# Side-chain swaps in an antibody Fv against archaeal Spt4

The starting design was an antibody Fv set against archaeal Spt4, a transcription elongation factor, at a site made mostly of loops.

Target sequence: MARRTSLVACKNCGTLVPRGSKVCPECGSTQFTENWSGMLVIIDPENSAIARELGIEKPVRKAILIGKKVMI

Starting design: VH: EVQLVESGGGLVQPGGSLRLSCATSGYIFLSSSIHWVRQAPGKGLEWVASISLLLGNTNYNQRFKGRFTISLDKSKRTAYLQMNSLRAEDTAVYYCASNYKTYLLYWGQGTLVTVSS VL: DIQMTQSPSSLSASVGDRVTITCRASQSLDSYEPIILHWYQQKPGKAPKVLISYVDRLQSGVPSRFSGSGSGTDFTLTISSLQPEDFATYYCQHQYDLLLTFGQGTKVEIK

Backbone model:
């Protein structure tokens, strides 16, 4: 679904994936929410201080907040 | 070089309690969890519980619900397994492990728990 | 809840033999992409180590004599020419949501 603009957040790890995704590619959770805000985009994790602090090795999109909980 | 080291195993009487520790060091993925997996003598692997590093979400094998509690102290980089109301069938080596995606990539050496009168 | 059943429970084989171990899921795993089915090796007194992830992806440092295949409910681990260091117990594993399930294990013993 490359043309979908709607993202949902993995409730376990905050990874943003397209609506309709069945499994979070980062942790295997099957639970997602539309109740997220803010986006951290890691394009080049090898050169990112934030990716190093968060343990991110691959390009990824993460929600900053799920509900009122800070994810990062 | 990720390392996980279990401790706290030992001999305990039936009905007793024991807390296991899993000290972690090195790089651990943000989306990962710490898991406990046990293995009774001569038996297979049995997944017990996990706790996510990011939110502290807990998941349990239903067989242990109510008796075992997993927790995480981020400042000490240590996960715990509190085991209550122990029975002889809980005798096992208890491993902690961390996942990459959906498989357990890093494992500790295990700690032996013996529940015996 | 998805159950993983391995067969055989144990086998005896000689160095050089081809060994095939099967793992059957209680329901089809084809709804996952990639399919969540992993193989582990465990030697006595040691922690398990992952050999193959996602059915057929060989882990770094694992000899090419190991391979995996399968779909639906039926999966196999194959050792094309058994070596002395391959005598161990092998486990398959699935994950549903955040819940992990292991097969009961297959012990490979020297004949």
């Amino acid at each position: 679904m490359a043309r979908r603009t709607s993202l949902v957040a993995c409730k376990n790890c905050g990874t943003l994936v397209p609506r309709g995704s069945k499994v979070c590619p980062e942790c295997g959770s099957t639970q997602f929410t539309e109740n997220w805000s803010g986006m951290l985009v890691i394009i080049d994790p090898e050169n990112s201080a934030i990716a190093r602090e968060l343990g991110i090795e691959k390009p990824v999109r993460k929600a900053i907040l799920i509900g009122k909980k800070v994810m990062i | 070089e990720v390392q996980l080291v279990e401790s706290g195993g030992g001999l305990v009487q039936p009905g007793g309690s024991l807390r296991l520790s899993c000290a972690t060091s090195g790089y651990i993925f943000l989306s990962s969890s710490i898991h406990w997996v046990r293995q009774a003598p001569g038996k297979g692997l049995e997944w017990v519980a996990s706790i996510s590093l990011l939110l502290g979400n807990t998941n349990y094998n239903q067989r242990f619900k109510g008796r075992f509690t997993i927790s995480l102290d981020k400042s000490k980089r240590t996960a715990y397994l509190q085991m209550n109301s122990l029975r002889a069938e809980d005798t096992a080596v208890y491993y902690c492990a961390s996942n990459y995606k959906t498989y357990l990539l890093y494992w500790g050496q295990g700690t032996l728990v013996t529940v015996s009168s | 809840d998805i159950q993983m059943t391995q067969s055989p429970s144990s086998l005896s084989a000689s160095v050089g033999d081809r060994v095939t171990i099967t793992c059957r899921a209680s329901q089809s795993l084809d709804s996952y992409e990639p399919i969540i089915l992993h193989w582990y090796q465990q030697k006595p007194g040691k922690a398990p180590k992952v050999l193959i992830s996602y059915v057929d992806r060989l882990q770094s440092g694992v000899p090419s004599r190991f391979s995996g295949s399968g779909s639906g409910t039926d999966f196999t681990l194959t050792i094309s020419s058994l070596q002395p260091e391959d005598f161990a117990t092998y486990y398959c594993q699935h994950q549903y949501d955040l819940l992990l399930t292991f097969g009961q294990g297959t012990k490979v013993e020297i004949k």

Residues are numbered sequentially along each chain, not by an antibody scheme. All structures and effects of sequence changes were inferred from computer predictions, not measured.

Heavy-chain CDR-H1 lay along target Leu54 to Glu57, and CDR-H2 rested on target Met71. Light-chain CDR-L1 touched target Val23, while CDR-L3 packed against target Asn12 and Ser29 and hydrogen-bonded to Cys27, Thr30 and Gln31. Each mutant was built on the reference, meaning the best design so far, and compared with it.

## Heavy-chain Ser31Arg and Ser52Arg, light-chain Tyr32Val

With arginine in place of heavy-chain Ser31 and Ser52 and valine in place of light-chain Tyr32, the interface was predicted to be far less stable. No reliable pose emerged. The serines had only grazed the target, near its Lys62 and Asn12 respectively. Two long cations may have been hard to accommodate, but no swap could be singled out.

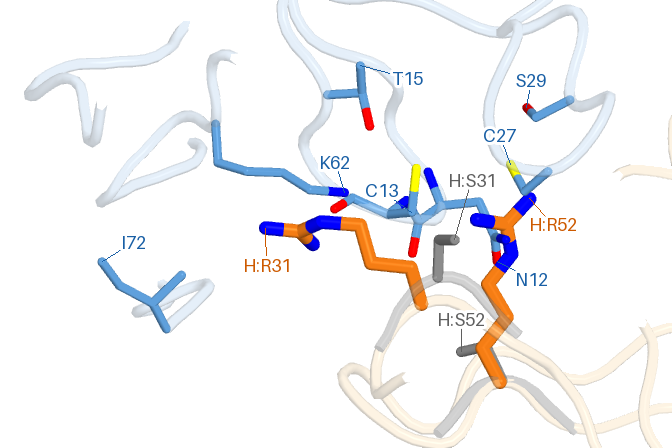
Both heavy-chain arginine swaps, laid onto the earlier pose near target Asn12, Cys13 and Lys62, with old side chains gray, new ones orange and target residues blue. Each close-up shows one of several predicted models, with close polar atoms joined by dashes; only those that persist from model to model count as bonds in the text.

## Heavy-chain Leu55Phe

With phenylalanine in place of heavy-chain Leu55, the modelled binder held the target about as firmly. Leucine had packed only on target Met71, whereas the ring also reached Asn12 to Gly14, Ile66, Lys69 and Val70. The wider contact brought no clear gain, and the reference stayed.

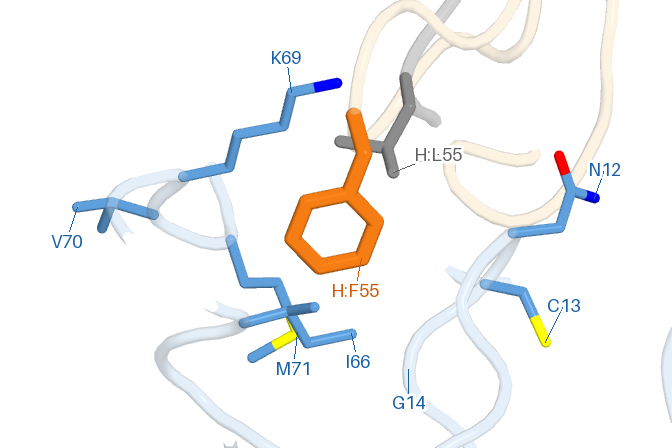
Phenylalanine in place of heavy-chain Leu55, with target Asn12, Lys69 and Met71.

## Heavy-chain Leu55Val

The mutant with valine in place of heavy-chain Leu55 was predicted to bind more strongly and became the reference. This CDR-H2 residue kept target Met71 and added Lys69, whose long side chain offers a hydrocarbon surface. Since phenylalanine had touched both too, the compact, beta-branched shape may have mattered more than reach.

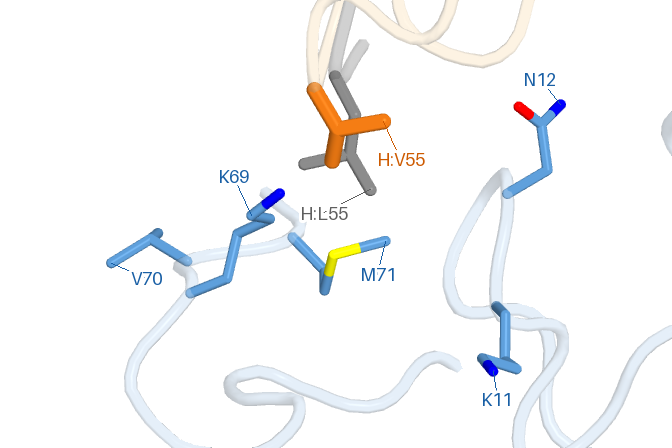
Valine in place of heavy-chain Leu55, with target Lys69 and Met71.

## Heavy-chain Leu30Val and Ser31Asp, light-chain Leu98His

Valine in place of heavy-chain Leu30, aspartate in place of heavy-chain Ser31 and histidine in place of light-chain Leu98 gave a far less stable predicted interface. The complex could not be placed with confidence. Heavy-chain Leu30 had packed on target Leu54, and light-chain Leu98 on target Asn12, Cys27 and Ser29, so two nonpolar contacts were disturbed at once.

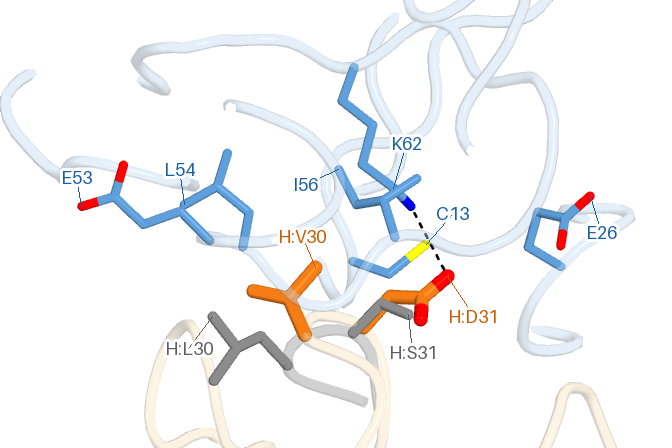
The heavy-chain Leu30Val and Ser31Asp swaps, with target Cys13, Leu54 and Lys62.

## Light-chain Leu98Ala

With alanine in place of light-chain Leu98, the binder was expected to hold the target far less firmly. This swap alone left no dependable pose. A methyl group probably could not span target Asn12, Cys27 and Ser29 as leucine had, suggesting that this CDR-L3 residue was an anchor.

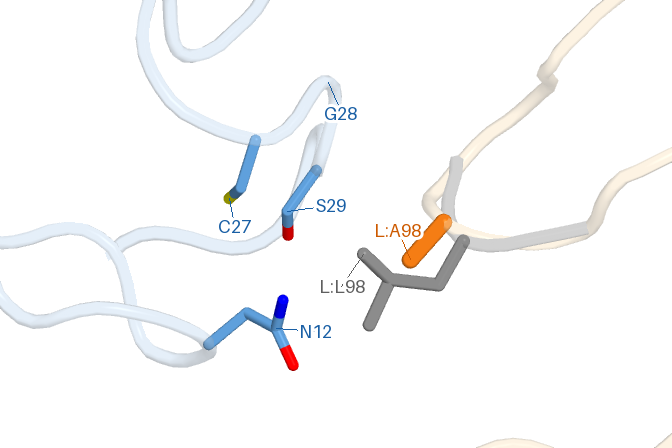
Alanine in place of light-chain Leu98, with target Asn12, Cys27 and Ser29.

## Heavy-chain Leu30Ile and Leu54Phe, light-chain Asp97Tyr

With isoleucine in place of heavy-chain Leu30, phenylalanine in place of heavy-chain Leu54 and tyrosine in place of light-chain Asp97, predicted binding was weaker. The isoleucine still packed on target Leu54 but lost the backbone hydrogen bond, and the phenylalanine spread from target Met71 to Cys13, Lys62 and Ile72. The tyrosine merely brushed target Thr30, where aspartate had hydrogen-bonded to both backbone and side chain. The lost bonds may have outweighed the added packing.

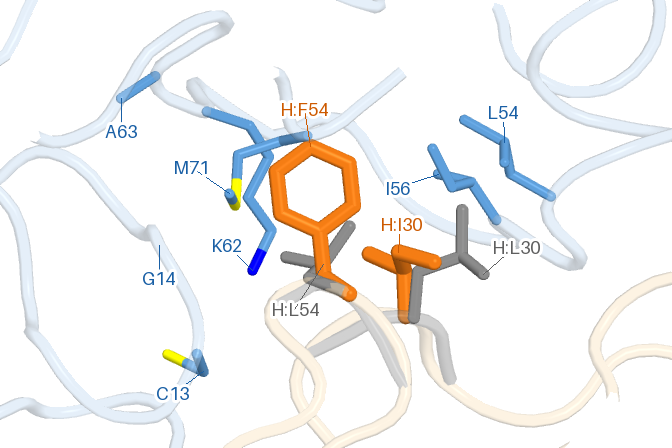
The heavy-chain Leu54Phe and Leu30Ile swaps, with the old binder laid onto the new pose near target Leu54, Lys62 and Met71.

## Heavy-chain Tyr27Arg, Ser31Tyr and Val55Ile

The computed interface was more stable with arginine in place of heavy-chain Tyr27, tyrosine in place of Ser31 and isoleucine in place of Val55. All three were carried forward.

Heavy-chain position 27, which by then lacked a steady contact, gained a hydrogen bond to the backbone of target Arg52. Where serine had barely reached, the new tyrosine packed on target Cys13, Ile56 and Lys62 and hydrogen-bonded to the Met71 backbone, using both its ring and its polarity. The isoleucine kept valine's branching and contacts and added target Asn12. The gain belonged to the set.

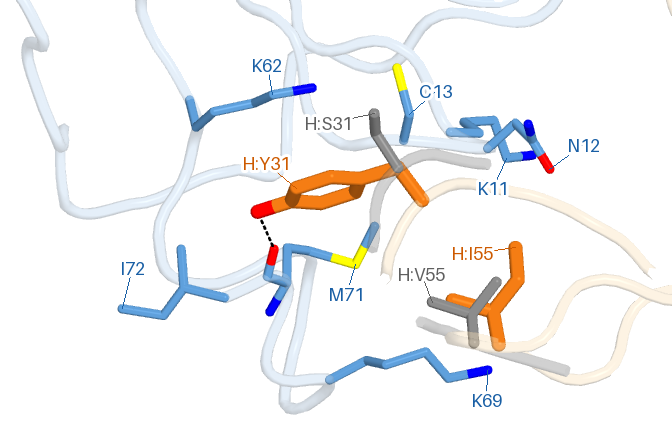
The heavy-chain Ser31Tyr and Val55Ile swaps, with target Asn12, Cys13, Lys62 and Met71.

## Heavy-chain Leu30Val, Leu54Met and Thr102Asp

With valine in place of heavy-chain Leu30, methionine in place of Leu54 and aspartate in place of Thr102, the modelled hold was far weaker. No trustworthy pose remained. The leucines had packed on target Ile72 and Met71, and the threonine had skimmed target Cys27 and Gly28. Shortened packing or a poorly solvated charge could have been responsible.

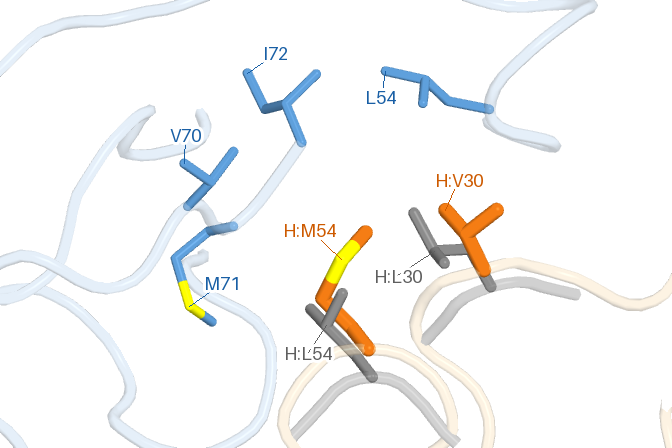
The heavy-chain Leu54Met and Leu30Val swaps, with target Met71 and Ile72.

## Heavy-chain Arg27Ile and Tyr31His, light-chain Tyr32Ile

The mutant with isoleucine in place of heavy-chain Arg27, histidine in place of heavy-chain Tyr31 and isoleucine in place of light-chain Tyr32 was predicted to bind more weakly. The hydrogen bond to target Arg52 disappeared. Histidine kept target Cys13 but traded Ile56, Lys62 and Met71 for Leu54 and Gly55. The light-chain isoleucine still packed on target Val23, so the heavy-chain swaps seemed the likelier cause.

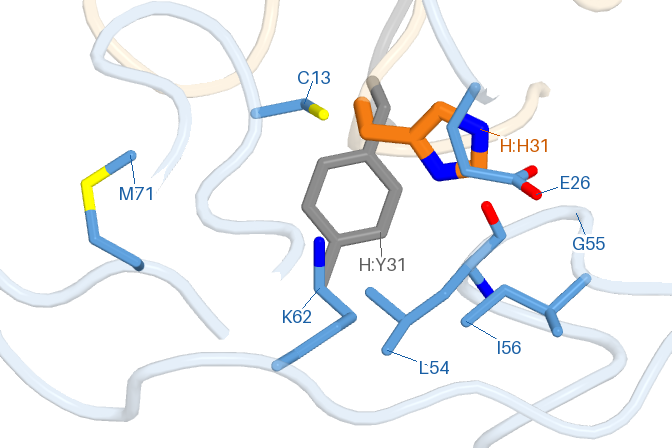
Histidine in place of heavy-chain Tyr31, with target Cys13, Leu54 and Gly55.

## Heavy-chain Leu54Phe

Phenylalanine in place of heavy-chain Leu54 made the predicted interface less stable. The ring added target Val70 to Met71, but heavy-chain Tyr31 lost its packing on target Ile56 and Lys62, and heavy-chain Ile55 lost target Met71. The extra bulk apparently came at its neighbours' expense.

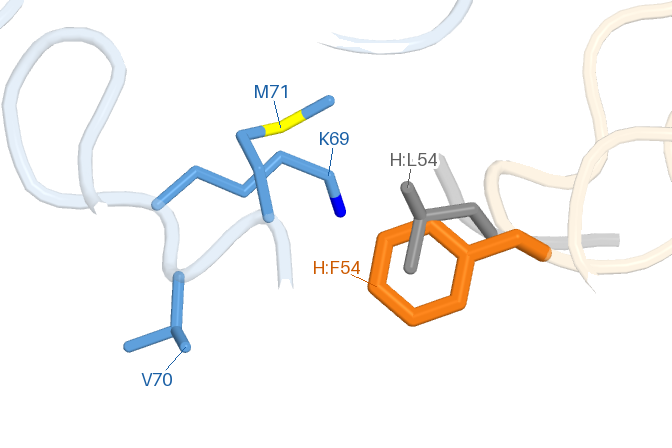
Phenylalanine in place of heavy-chain Leu54, with target Val70 and Met71.

## Heavy-chain Arg27Phe, Ser52Asn and Leu54Ala

With phenylalanine in place of heavy-chain Arg27, asparagine in place of Ser52 and alanine in place of Leu54, the binder was expected to hold far less firmly. Asparagine gained a hydrogen bond to target Asn12, but the other two made no steady contact, giving up target Arg52 and Met71. Heavy-chain Tyr31 also shifted from target Ile56 and Lys62 toward Met71 and Ile72. One new bond apparently could not offset these losses.

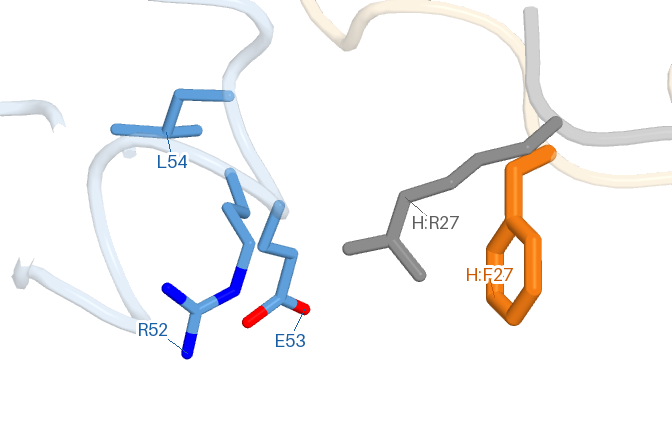
Phenylalanine in place of heavy-chain Arg27, with target Arg52 to Leu54.

## Heavy-chain Phe29Asp

The mutant with aspartate in place of heavy-chain Phe29 was predicted to bind about as strongly, and the reference stayed. The ring had packed on target Gly55, which aspartate scarcely touched, so that contact had probably contributed little.

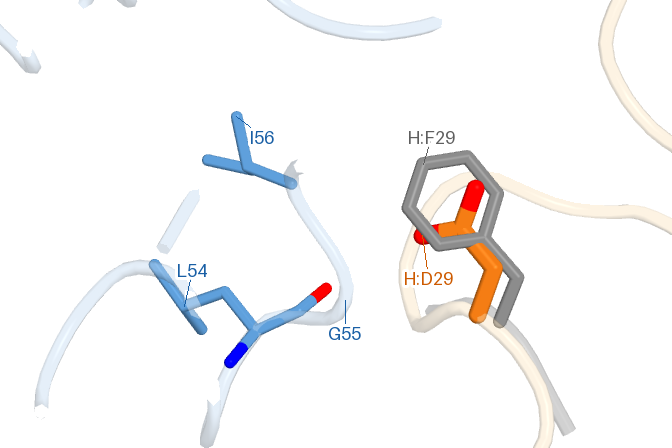
Aspartate in place of heavy-chain Phe29, with target Leu54 to Ile56.

## Heavy-chain Arg27Lys and Tyr31Arg, light-chain Asp97Glu

Lysine in place of heavy-chain Arg27, arginine in place of heavy-chain Tyr31 and glutamate in place of light-chain Asp97 left the computed interface far less stable. Lysine lost the hydrogen bond to target Arg52 and sat near its like charge. The new arginine formed a salt bridge with target Glu26 but gave up Cys13, Lys62 and Met71. The longer glutamate bonded to target Thr30's side chain but no longer to its backbone. Even charge-preserving swaps thus altered the contacts.

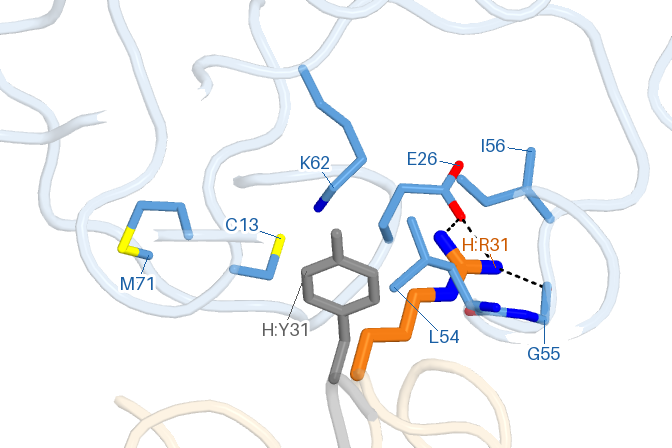
Arginine in place of heavy-chain Tyr31, with target Glu26, Gly55 and Ile56.

## Heavy-chain Phe29Tyr and Lys101Trp, light-chain Tyr32Val

With tyrosine in place of heavy-chain Phe29, tryptophan in place of heavy-chain Lys101 and valine in place of light-chain Tyr32, the modelled binder held the target more firmly. It became the reference.

The tyrosine left target Gly55 to pack on Glu26 and Ile56 and hydrogen-bond to Glu26, as its added hydroxyl would allow. In CDR-H3, lysine had touched target Glu26 but lay near the like charge of Lys58, whereas the neutral tryptophan packed on both and on Pro25. Valine kept the contact with target Val23. New packing and relief of repulsion plausibly helped, though no swap was tested alone.

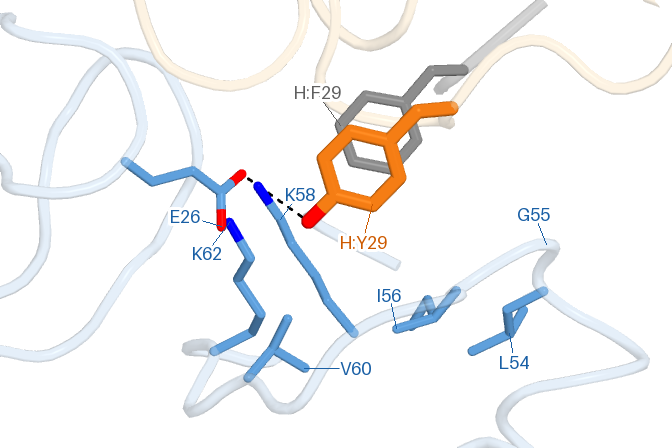
Tyrosine in place of heavy-chain Phe29, with target Glu26 and Ile56.

## Heavy-chain Tyr31Val

The mutant with valine in place of heavy-chain Tyr31 was predicted to bind far more weakly. It had no credible pose. Tyrosine had packed on target Cys13, Lys62 and Met71 and hydrogen-bonded to the Met71 backbone, and valine lacks both its reach and its hydroxyl. Serine had sufficed for a pose earlier, so either the design had come to rely on the tyrosine or valine's branching fitted poorly.

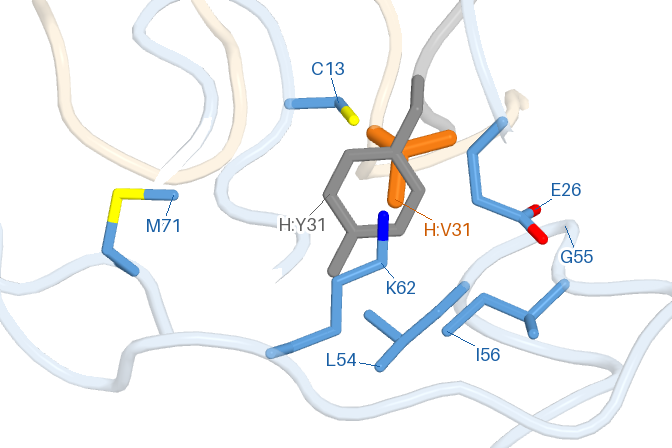
Valine in place of heavy-chain Tyr31, with target Cys13, Lys62 and Met71.

## The final design and what Spt4 wants

The best design carried heavy-chain Arg27, Tyr29, Tyr31, Ile55 and Trp101 and light-chain Val32. Its interface was confidently modelled, and it was predicted to bind far more strongly than the start.

Final design: VH: EVQLVESGGGLVQPGGSLRLSCATSGRIYLYSSIHWVRQAPGKGLEWVASISLLIGNTNYNQRFKGRFTISLDKSKRTAYLQMNSLRAEDTAVYYCASNYWTYLLYWGQGTLVTVSS VL: DIQMTQSPSSLSASVGDRVTITCRASQSLDSVEPIILHWYQQKPGKAPKVLISYVDRLQSGVPSRFSGSGSGTDFTLTISSLQPEDFATYYCQHQYDLLLTFGQGTKVEIK

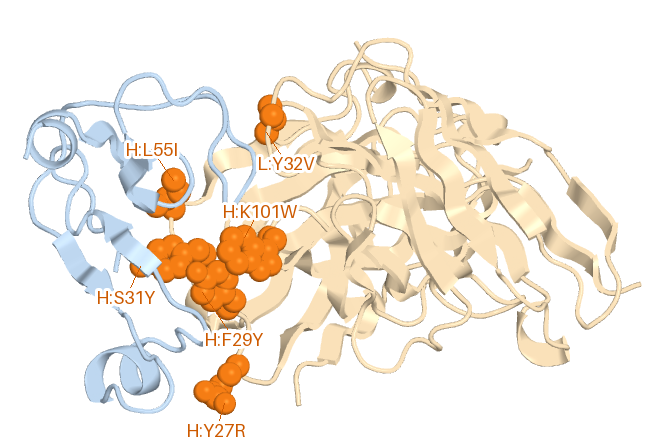
The final complex, with the target pale blue, the binder pale orange and side chains that differ from the start as orange spheres.

The predictions favored two anchors, each backed by a single swap: heavy-chain Tyr31 across target Cys13, Lys62 and Met71, and light-chain Leu98 against target Asn12, Cys27 and Ser29. Beside target Met71, they favored leucine at heavy-chain 54 and a beta-branched aliphatic residue at 55.

On evidence from combined swaps, they also favored heavy-chain Tyr29 and Trp101 around target Glu26, heavy-chain Leu30 on target Ile72, and the short light-chain Asp97 hydrogen-bonding to target Thr30. Valine was enough at light-chain 32.

The changes to avoid were shrinking either anchor, putting phenylalanine at heavy-chain 54 and, less certainly, placing lysine near target Arg52 or Lys58. Added contacts were not enough by themselves, especially when neighbouring residues lost theirs.